Mutating a nanobody against a Streptomyces ArsR/SmtB family transcription factor

The target was an ArsR/SmtB family transcription factor from an unclassified Streptomyces, possibly just one domain of the protein.

Target sequence: MKVQVASVGAAEVDRAVAVLRAAADPTRYRLLCLLDGQELPVSALAGLLGAQVAAVSQHLARLRKLGLVRARREGTRVYYRTGPAGIRRLLEDAALLADACEEGGHDVDPASSGRYA

The site ran from a helix bearing Arg30, Cys33 and Leu34, through a loop containing Leu40 and Pro41, to a helix bearing Ser43, Ala44, Gly47 and Leu48. Arg77, on a strand, and Arg88, on another helix, lay alongside.

The binder was a 122-residue nanobody, numbered here sequentially along the chain rather than by an antibody scheme.

Starting sequence: QVQLVESGGGLVQPGGSLRLSCAASGFTGDLLAMGWYRQAPGKQRELVARFFTRHLREYADSVKGRFTISGDNAKNTVYLQMNSLKPEDTAVYYCNAIVYDPDSPPGISDYWGQGTQVTVSS

Co-folded model of the target and the binder:
Amino acid sequence: MKVQVASVGAAEVDRAVAVLRAAADPTRYRLLCLLDGQELPVSALAGLLGAQVAAVSQHLARLRKLGLVRARREGTRVYYRTGPAGIRRLLEDAALLADACEEGGHDVDPASSGRYA
Amino acid sequence: QVQLVESGGGLVQPGGSLRLSCAASGFTGDLLAMGWYRQAPGKQRELVARFFTRHLREYADSVKGRFTISGDNAKNTVYLQMNSLKPEDTAVYYCNAIVYDPDSPPGISDYWGQGTQVTVSS
């Protein structure tokens, strides 16, 4: 029993950690936010972030390697979008946790729980 | 013709509150971000807050915890709730919109409102 569960859990942990590491960079987090529900070319993403196209392209390549974004070519432009539907939920939960941690030094007050989402 | 219609400015006492709103219309392409900048007399225009999505908002350090930006994408509208106002917040507040249109190189364009005066004075 324990051996089988540990084997399966280790592979799943490694994949989950890779996703979290990819999203843990401020630029990559912003890129995932900007691509939530929309498809944009690198030049628009760079303009929105005030960053160089080459730097944004490198971040997108890291996200694409893990399947977190997908690329589509249209003529001379390459458009990006988020790959899995769950990206939105991940970003929402991260923001909610960040708010809860900022309010806390103490246990969360039940009256304050209605402020999330 | 692109229009940014601002409202909500005025005179308020220190510690008071105001709510600014701005609606964008008349653009082609996709509205990607809206925000507020301010300019006090003799100062440079500075970012106050910018709304990209519910999960990506940016604030100037001087307004964090006091100002909240929110958006209504269905109406192409942004709101700035300004609480605990200080005399240092006195400025003309300008609405800004960032639009992407692939048919209008370079694709990204900024649009600005005419500004609304906020005065915090005893």

All structures and binding outcomes below were computed, and none was measured. Each step mutated the baseline, meaning the best design so far, and was compared with it.

1. The first step changed binder Arg54 to Val and Glu58 to Asp, both in CDR2. Arg54 had formed a salt bridge with target Glu92 but sat near the like-charged Arg88, while Glu58 only grazed target Arg30. The pair was predicted to be an improvement and became the baseline. Val54 made no lasting contact, and Asp58 formed a salt bridge with target Arg30. Either relief of repulsion or the new charge pair could have been responsible.

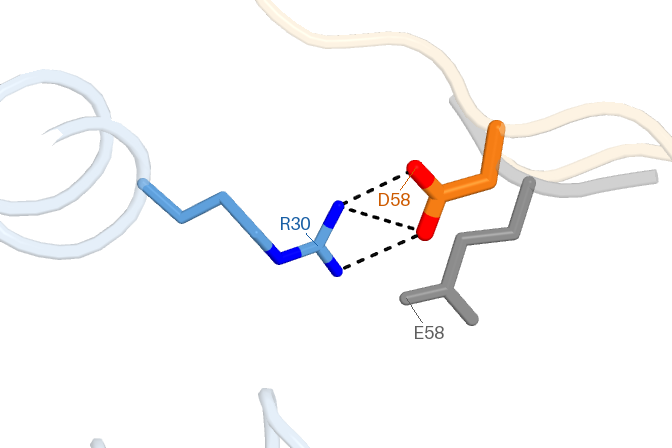
Glu58 to Asp beside target Arg30, with the old side chain gray, the new one orange and the target's residues blue. These views use one predicted model apiece and draw its polar contacts as dashes; the text counts only contacts that most of the models share.

2. Next came binder Phe52 to Pro and Asp58 to Tyr in CDR2. Phe52 had rested against target Leu34 and Leu48, and Asp58 held the salt bridge to target Arg30. The variant was predicted to rank far below the baseline. It had no reliable bound structure, perhaps because a large hydrophobic ring and a complementary charge had been removed together.

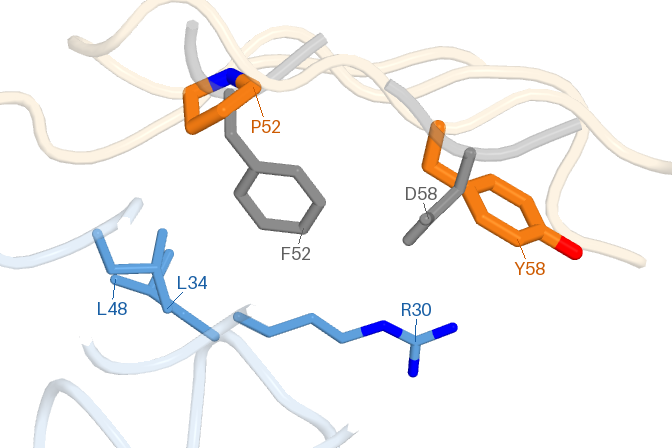
Phe52 to Pro and Asp58 to Tyr, with target Arg30, Leu34 and Leu48.

3. This step paired binder Ala33 to Val, in CDR1, with Asp58 to Tyr. Ala33 had just brushed target Leu48, and Asp58 had paired with target Arg30. Of the two designs, the baseline was by far the better predicted binder. The variant could not be placed with confidence. The tyrosine shared with step 2 was a suspect, though valine might also have crowded its surroundings.

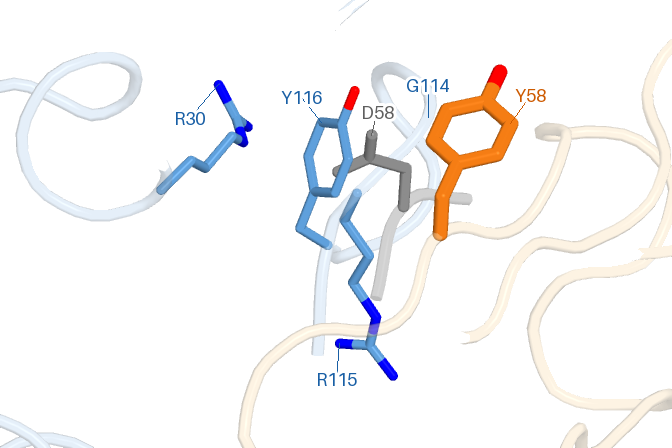
Asp58 to Tyr, with target Arg30, Gly114, Arg115 and Tyr116.

4. Binder Arg50 to Trp and Leu56 to Asn followed, both in CDR2. Arg50 had made marginal contact with target Leu48, whereas Leu56 lay against target Arg30, Cys33 and Leu34. With these mutations, the modelled hold loosened greatly. No dependable binding position emerged. A polar amide probably suited the patch under Leu56 poorly, and tryptophan may have been hard to accommodate.

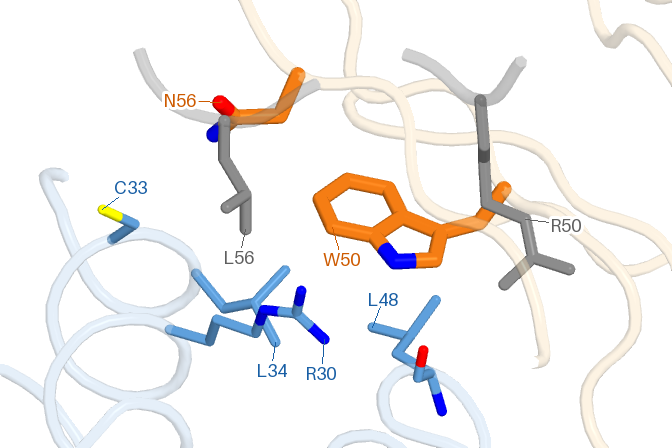
Leu56 to Asn and Arg50 to Trp, with target Arg30, Cys33, Leu34 and Leu48.

5. In CDR3, the mutations were binder Tyr100 to Val and Ile108 to Trp. Tyr100 had covered target Pro41 and Ala44, and Ile108 also touched Ala44. The pair seemed to diminish predicted affinity sharply. The arrangement of the complex became uncertain, plausibly because valine lacked the ring's reach, tryptophan was too bulky, or both.

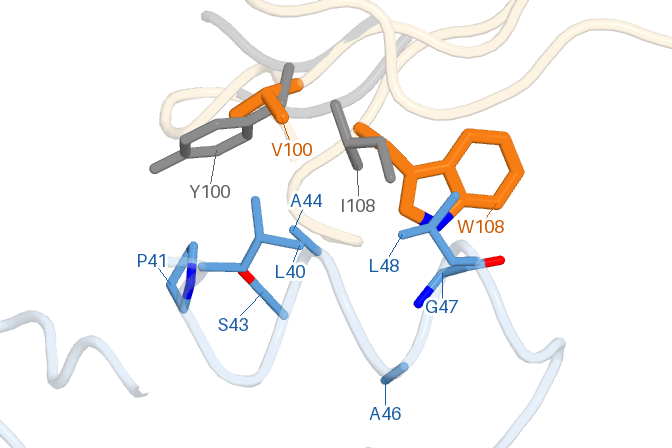
Tyr100 to Val and Ile108 to Trp, with the variant laid onto the earlier design's pose near target Leu40, Pro41, Ala44 and Leu48.

6. This step made binder Leu32 to Ile in CDR1 and Phe52 to Ile in CDR2. Both old residues had leaned on target Leu48, with Leu32 also reaching Leu40 and Phe52 reaching Leu34. The computed hold became much weaker. There was no trustworthy complex to inspect. Both replacements were hydrophobic, which suggested that shape mattered too: isoleucine branches closer to the backbone than either original.

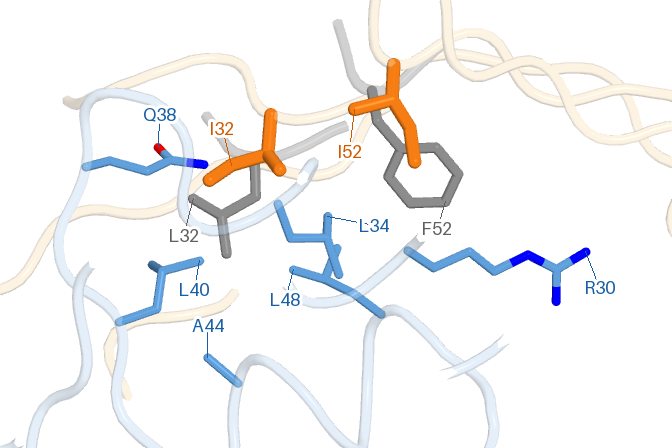
Leu32 to Ile and Phe52 to Ile, with target Leu34, Leu40 and Leu48 among the residues drawn.

7. Binder Ile108 to Leu was tested alone, at the CDR3 position that had touched target Ala44. It was a predicted improvement and was carried forward. Leu108 kept that contact and also reached target Gly47. Alanine and glycine leave a shallow surface on a helix, and leucine's more distant branch probably covered it better.

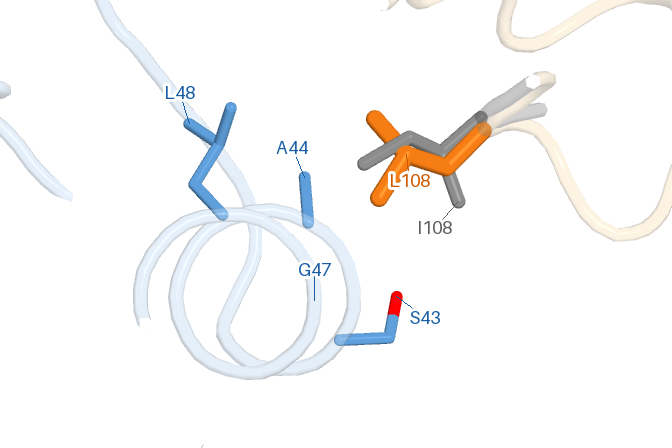
Ile108 to Leu, with target Ser43, Ala44, Gly47 and Leu48.

8. The next mutation was binder Leu108 to Pro, replacing the side chain lying over target Ala44 and Gly47. The variant was predicted to rank below the baseline. Proline touched the same residues, so the contacts did not explain the difference. Its constrained backbone may have suited the loop less well.

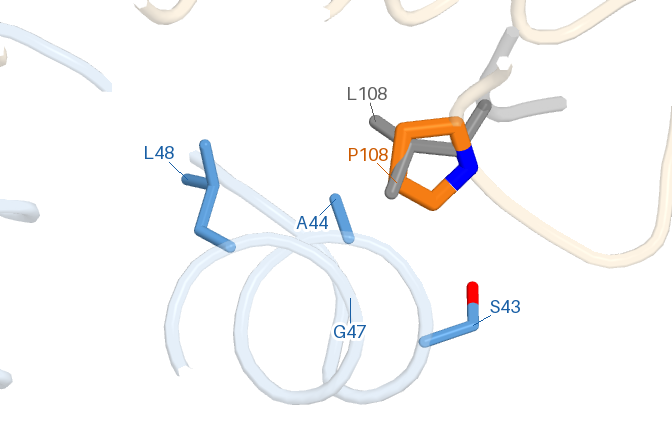
Leu108 to Pro, with target Ser43, Ala44, Gly47 and Leu48.

9. Binder Ala33 to Trp replaced the small CDR1 residue that had skimmed target Leu48. The better predicted binder was the baseline, by a wide margin. No convincing complex was obtained, and this time a single mutation was responsible. Position 33 probably had little spare room, which would also fit the valine result in step 3.

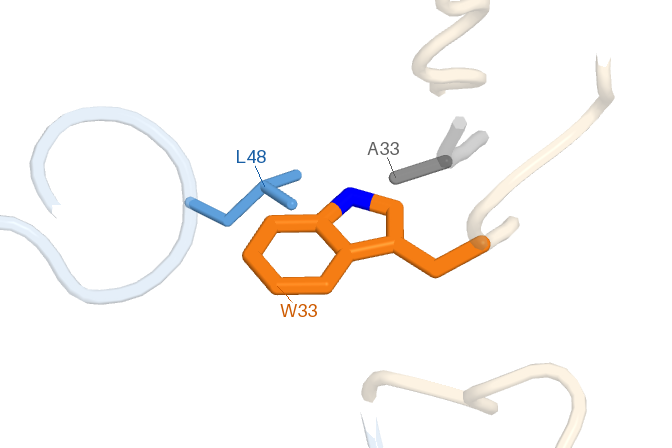
Ala33 to Trp beside target Leu48.

10. This step combined binder Asp58 to Trp with Leu108 to Met. Asp58 had paired with target Arg30, and Leu108 had covered target Ala44 and Gly47. With both present, the hold was expected to loosen greatly. The binder's placement was unreliable, as in both earlier variants with an aromatic residue at 58. That pointed toward the tryptophan, although methionine's effect could not be separated.

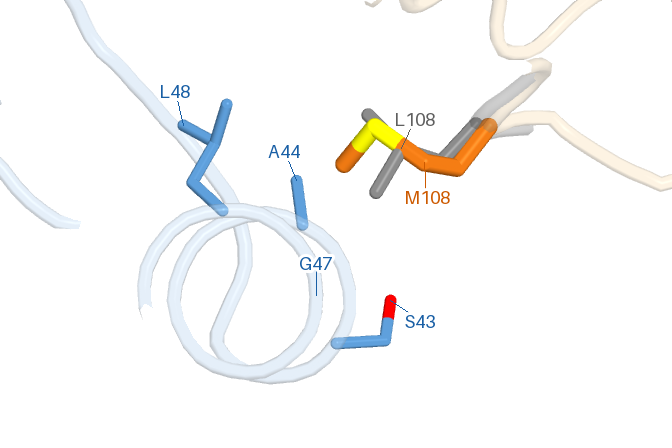
Leu108 to Met, with the variant laid onto the earlier design's pose near target Ser43, Ala44, Gly47 and Leu48.

11. Binder Asp30 to Arg in CDR1 was combined with Pro106 to Ser in CDR3. Neither old residue had touched the target consistently. The pair seemed to enhance predicted affinity and became the baseline. Binder Arg30 hydrogen bonded to the backbone of target Glu39. Ser106 made a backbone hydrogen bond to target Ser43 and a backbone-to-backbone one with Ala44, plausibly because serine has the amide hydrogen that proline lacks. The binder also shifted: Val54 settled onto target Cys33 and Leu34, Tyr100 traded target Ala44 for Leu40, and His55 lost contact with target Glu92. Neither mutation could be credited alone.

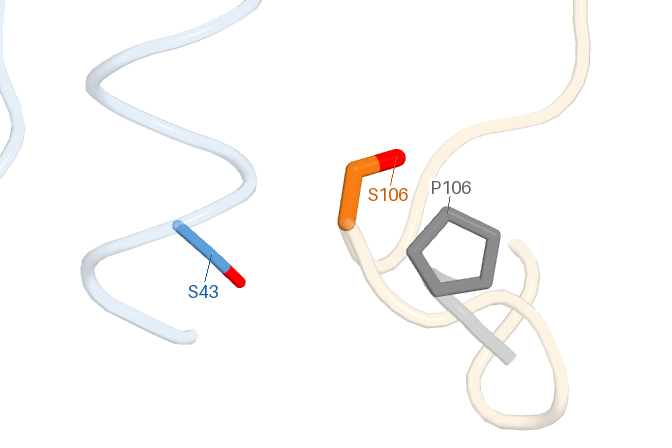
Pro106 to Ser beside target Ser43.

12. Next were binder Val54 to Phe and Gly107 to Gln. Val54 had sat on target Cys33 and Leu34, while Gly107, in CDR3, lightly touched target Ser43, Ala44 and Arg77. The modelled hold became far looser. Phe54 only grazed target Cys33 and Asp36. Gln107 hydrogen bonded to Ser43 and lay against Arg77, and Tyr100 regained Ala44. However, backbone hydrogen bonds from binder Ser104 and Pro105 to Arg77, and from Ser106 to Ser43, disappeared. The loop may have needed glycine's flexibility, and the ring may have fitted poorly at 54.

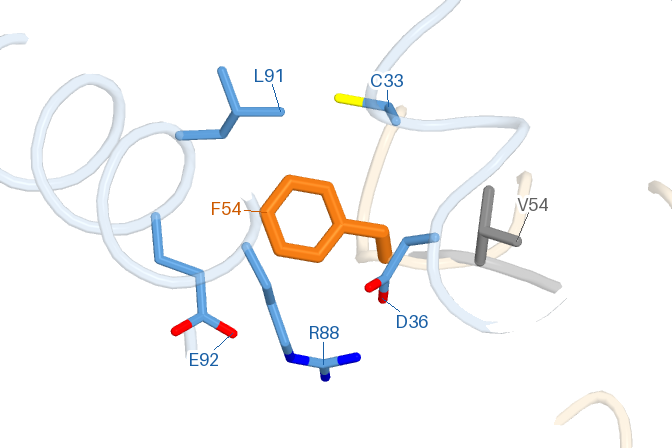
Val54 to Phe, with the old binder laid onto the new pose near target Cys33, Asp36, Arg88, Leu91 and Glu92.

13. This step changed binder Ser106 to Asn and Leu108 to Ile. Ser106 had bonded through backbone to target Ser43 and Ala44, and Leu108 by now spanned target Ala44, Gly47 and Leu48. The pair was a predicted setback. Asn106 preserved the hydrogen bonds, but Ile108 missed Leu48, and binder Val54 came away from target Cys33 and Leu34. Reduced packing was the likely cause, consistent with leucine's advantage in step 7.

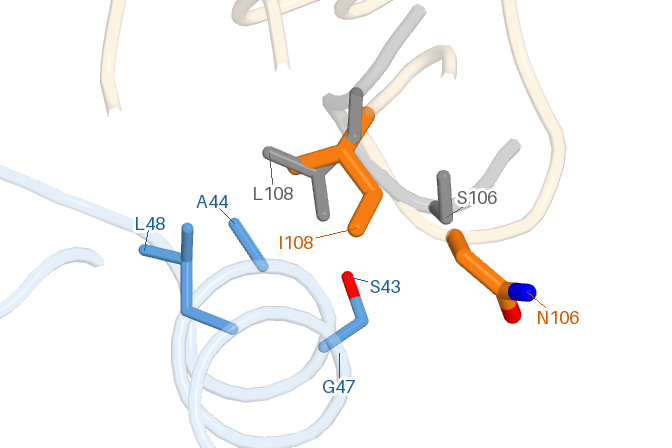
Leu108 to Ile and Ser106 to Asn, with target Ser43, Ala44, Gly47 and Leu48.

14. The mutations here were binder Leu56 to Asp and Tyr100 to Lys. Leu56 had lain against target Arg30, Cys33 and Leu34, and Tyr100 against target Leu40 and Pro41. The variant was predicted to rank far below the baseline. Asp56 formed a salt bridge with target Arg30 but gave up Cys33 and Leu34. Lys100 kept Leu40 and hydrogen bonded to the Glu39 backbone but lost Pro41. Binder Arg30 gained contact with target Gln38, while binder Leu32 left Leu40. The new polar interactions apparently could not replace the hydrophobic packing.

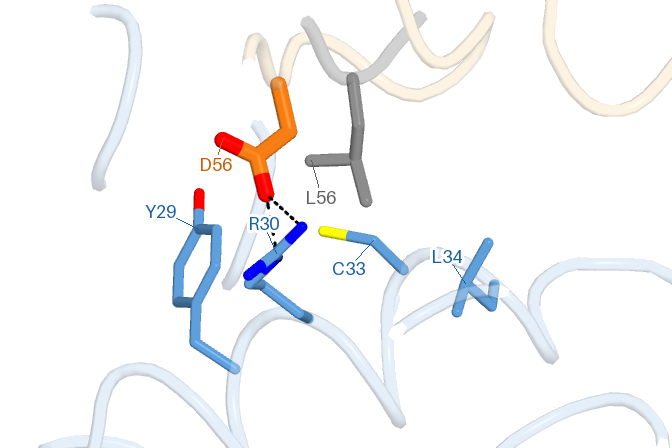
Leu56 to Asp, with target Tyr29, Arg30, Cys33 and Leu34.

15. Binder Val54 to Ile was paired with Asp58 to Thr. Val54 had touched target Cys33 and Leu34, and Asp58 had supplied the salt bridge to target Arg30. The baseline was the better predicted binder of the two. Ile54 kept valine's contacts, while Thr58 hardly reached the arginine, making the lost charge pair the likelier explanation.

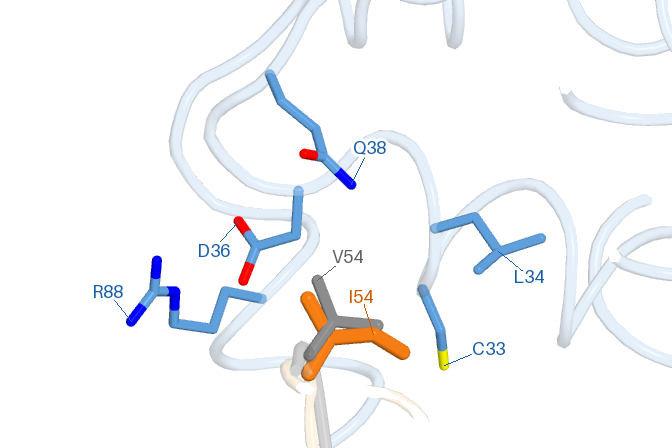
Val54 to Ile, with target Cys33, Leu34, Asp36, Gln38 and Arg88.

16. This step made binder Val54 to Leu and Tyr100 to Thr. Val54 had rested on target Cys33 and Leu34, and Tyr100 on target Leu40 and Pro41. With these mutations, the hold was predicted to loosen. Leu54 kept Cys33 but exchanged Leu34 for Asp36 and Arg88, and Thr100 merely brushed Leu40. Hydrogen bonds appeared from binder Arg50 and Thr53 to the backbones of target Leu48 and Cys33, respectively, and from binder His55 to target Tyr29. They apparently did not make up for the lost nonpolar contact.

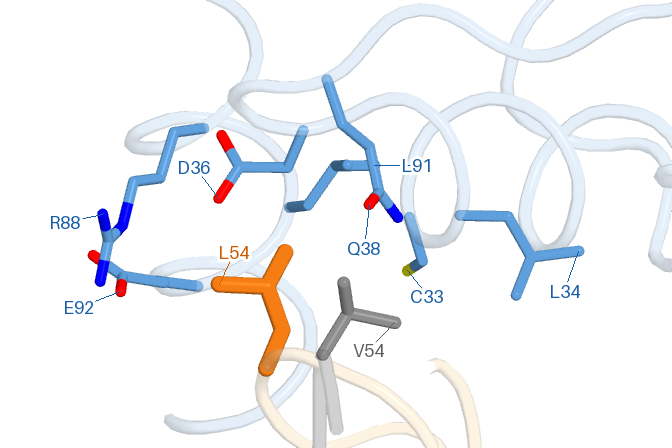
Val54 to Leu, with target Cys33, Leu34, Asp36 and Arg88 among the residues drawn.

The best design was the one from step 11, carrying Asp30 to Arg, Arg54 to Val, Glu58 to Asp, Pro106 to Ser and Ile108 to Leu. It was predicted to bind far better than the start, with a confidently modelled interface.

Final sequence: QVQLVESGGGLVQPGGSLRLSCAASGFTGRLLAMGWYRQAPGKQRELVARFFTVHLRDYADSVKGRFTISGDNAKNTVYLQMNSLKPEDTAVYYCNAIVYDPDSPSGLSDYWGQGTQVTVSS

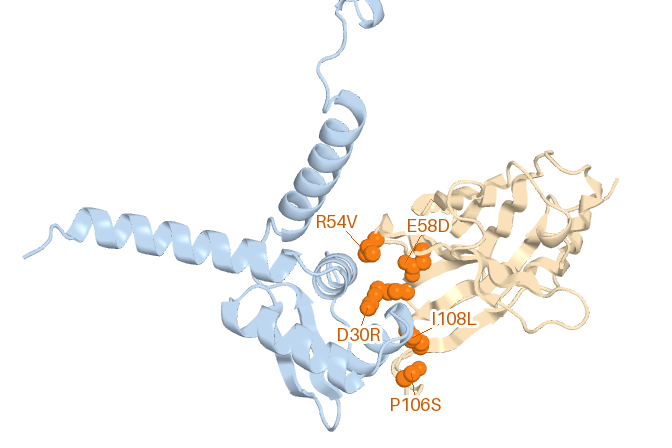
The whole final complex, with the target pale blue, the binder pale orange and the side chains that differ from the start as orange spheres.

The predictions favored a hydrophobic center fitted closely to target Cys33, Leu34, Leu40, Pro41 and Leu48. The binder supplied it with leucines at 32 and 56, aromatic rings at 52 and 100, a compact valine at 54 and isoleucine at 98. Leucine at 108 covered target Ala44, Gly47 and Leu48.

Around that center, they favored binder Asp58 opposite target Arg30, and binder Arg30 reaching the backbone of target Glu39. CDR3 added backbone hydrogen bonds, from Pro102, Ser104 and Pro105 to target Arg77 and from Ser106 to target Ser43 and Ala44, with glycine retained at 107.

The clearest things to avoid were tryptophan at binder position 33 and proline at 108, each tested alone. Evidence from paired mutations also argued against losing the acid at 58, putting polar residues at 56, removing the rings at 52 or 100, and enlarging 54 or 107. New hydrogen bonds and salt bridges did not rescue predicted binding in variants that gave up hydrophobic packing.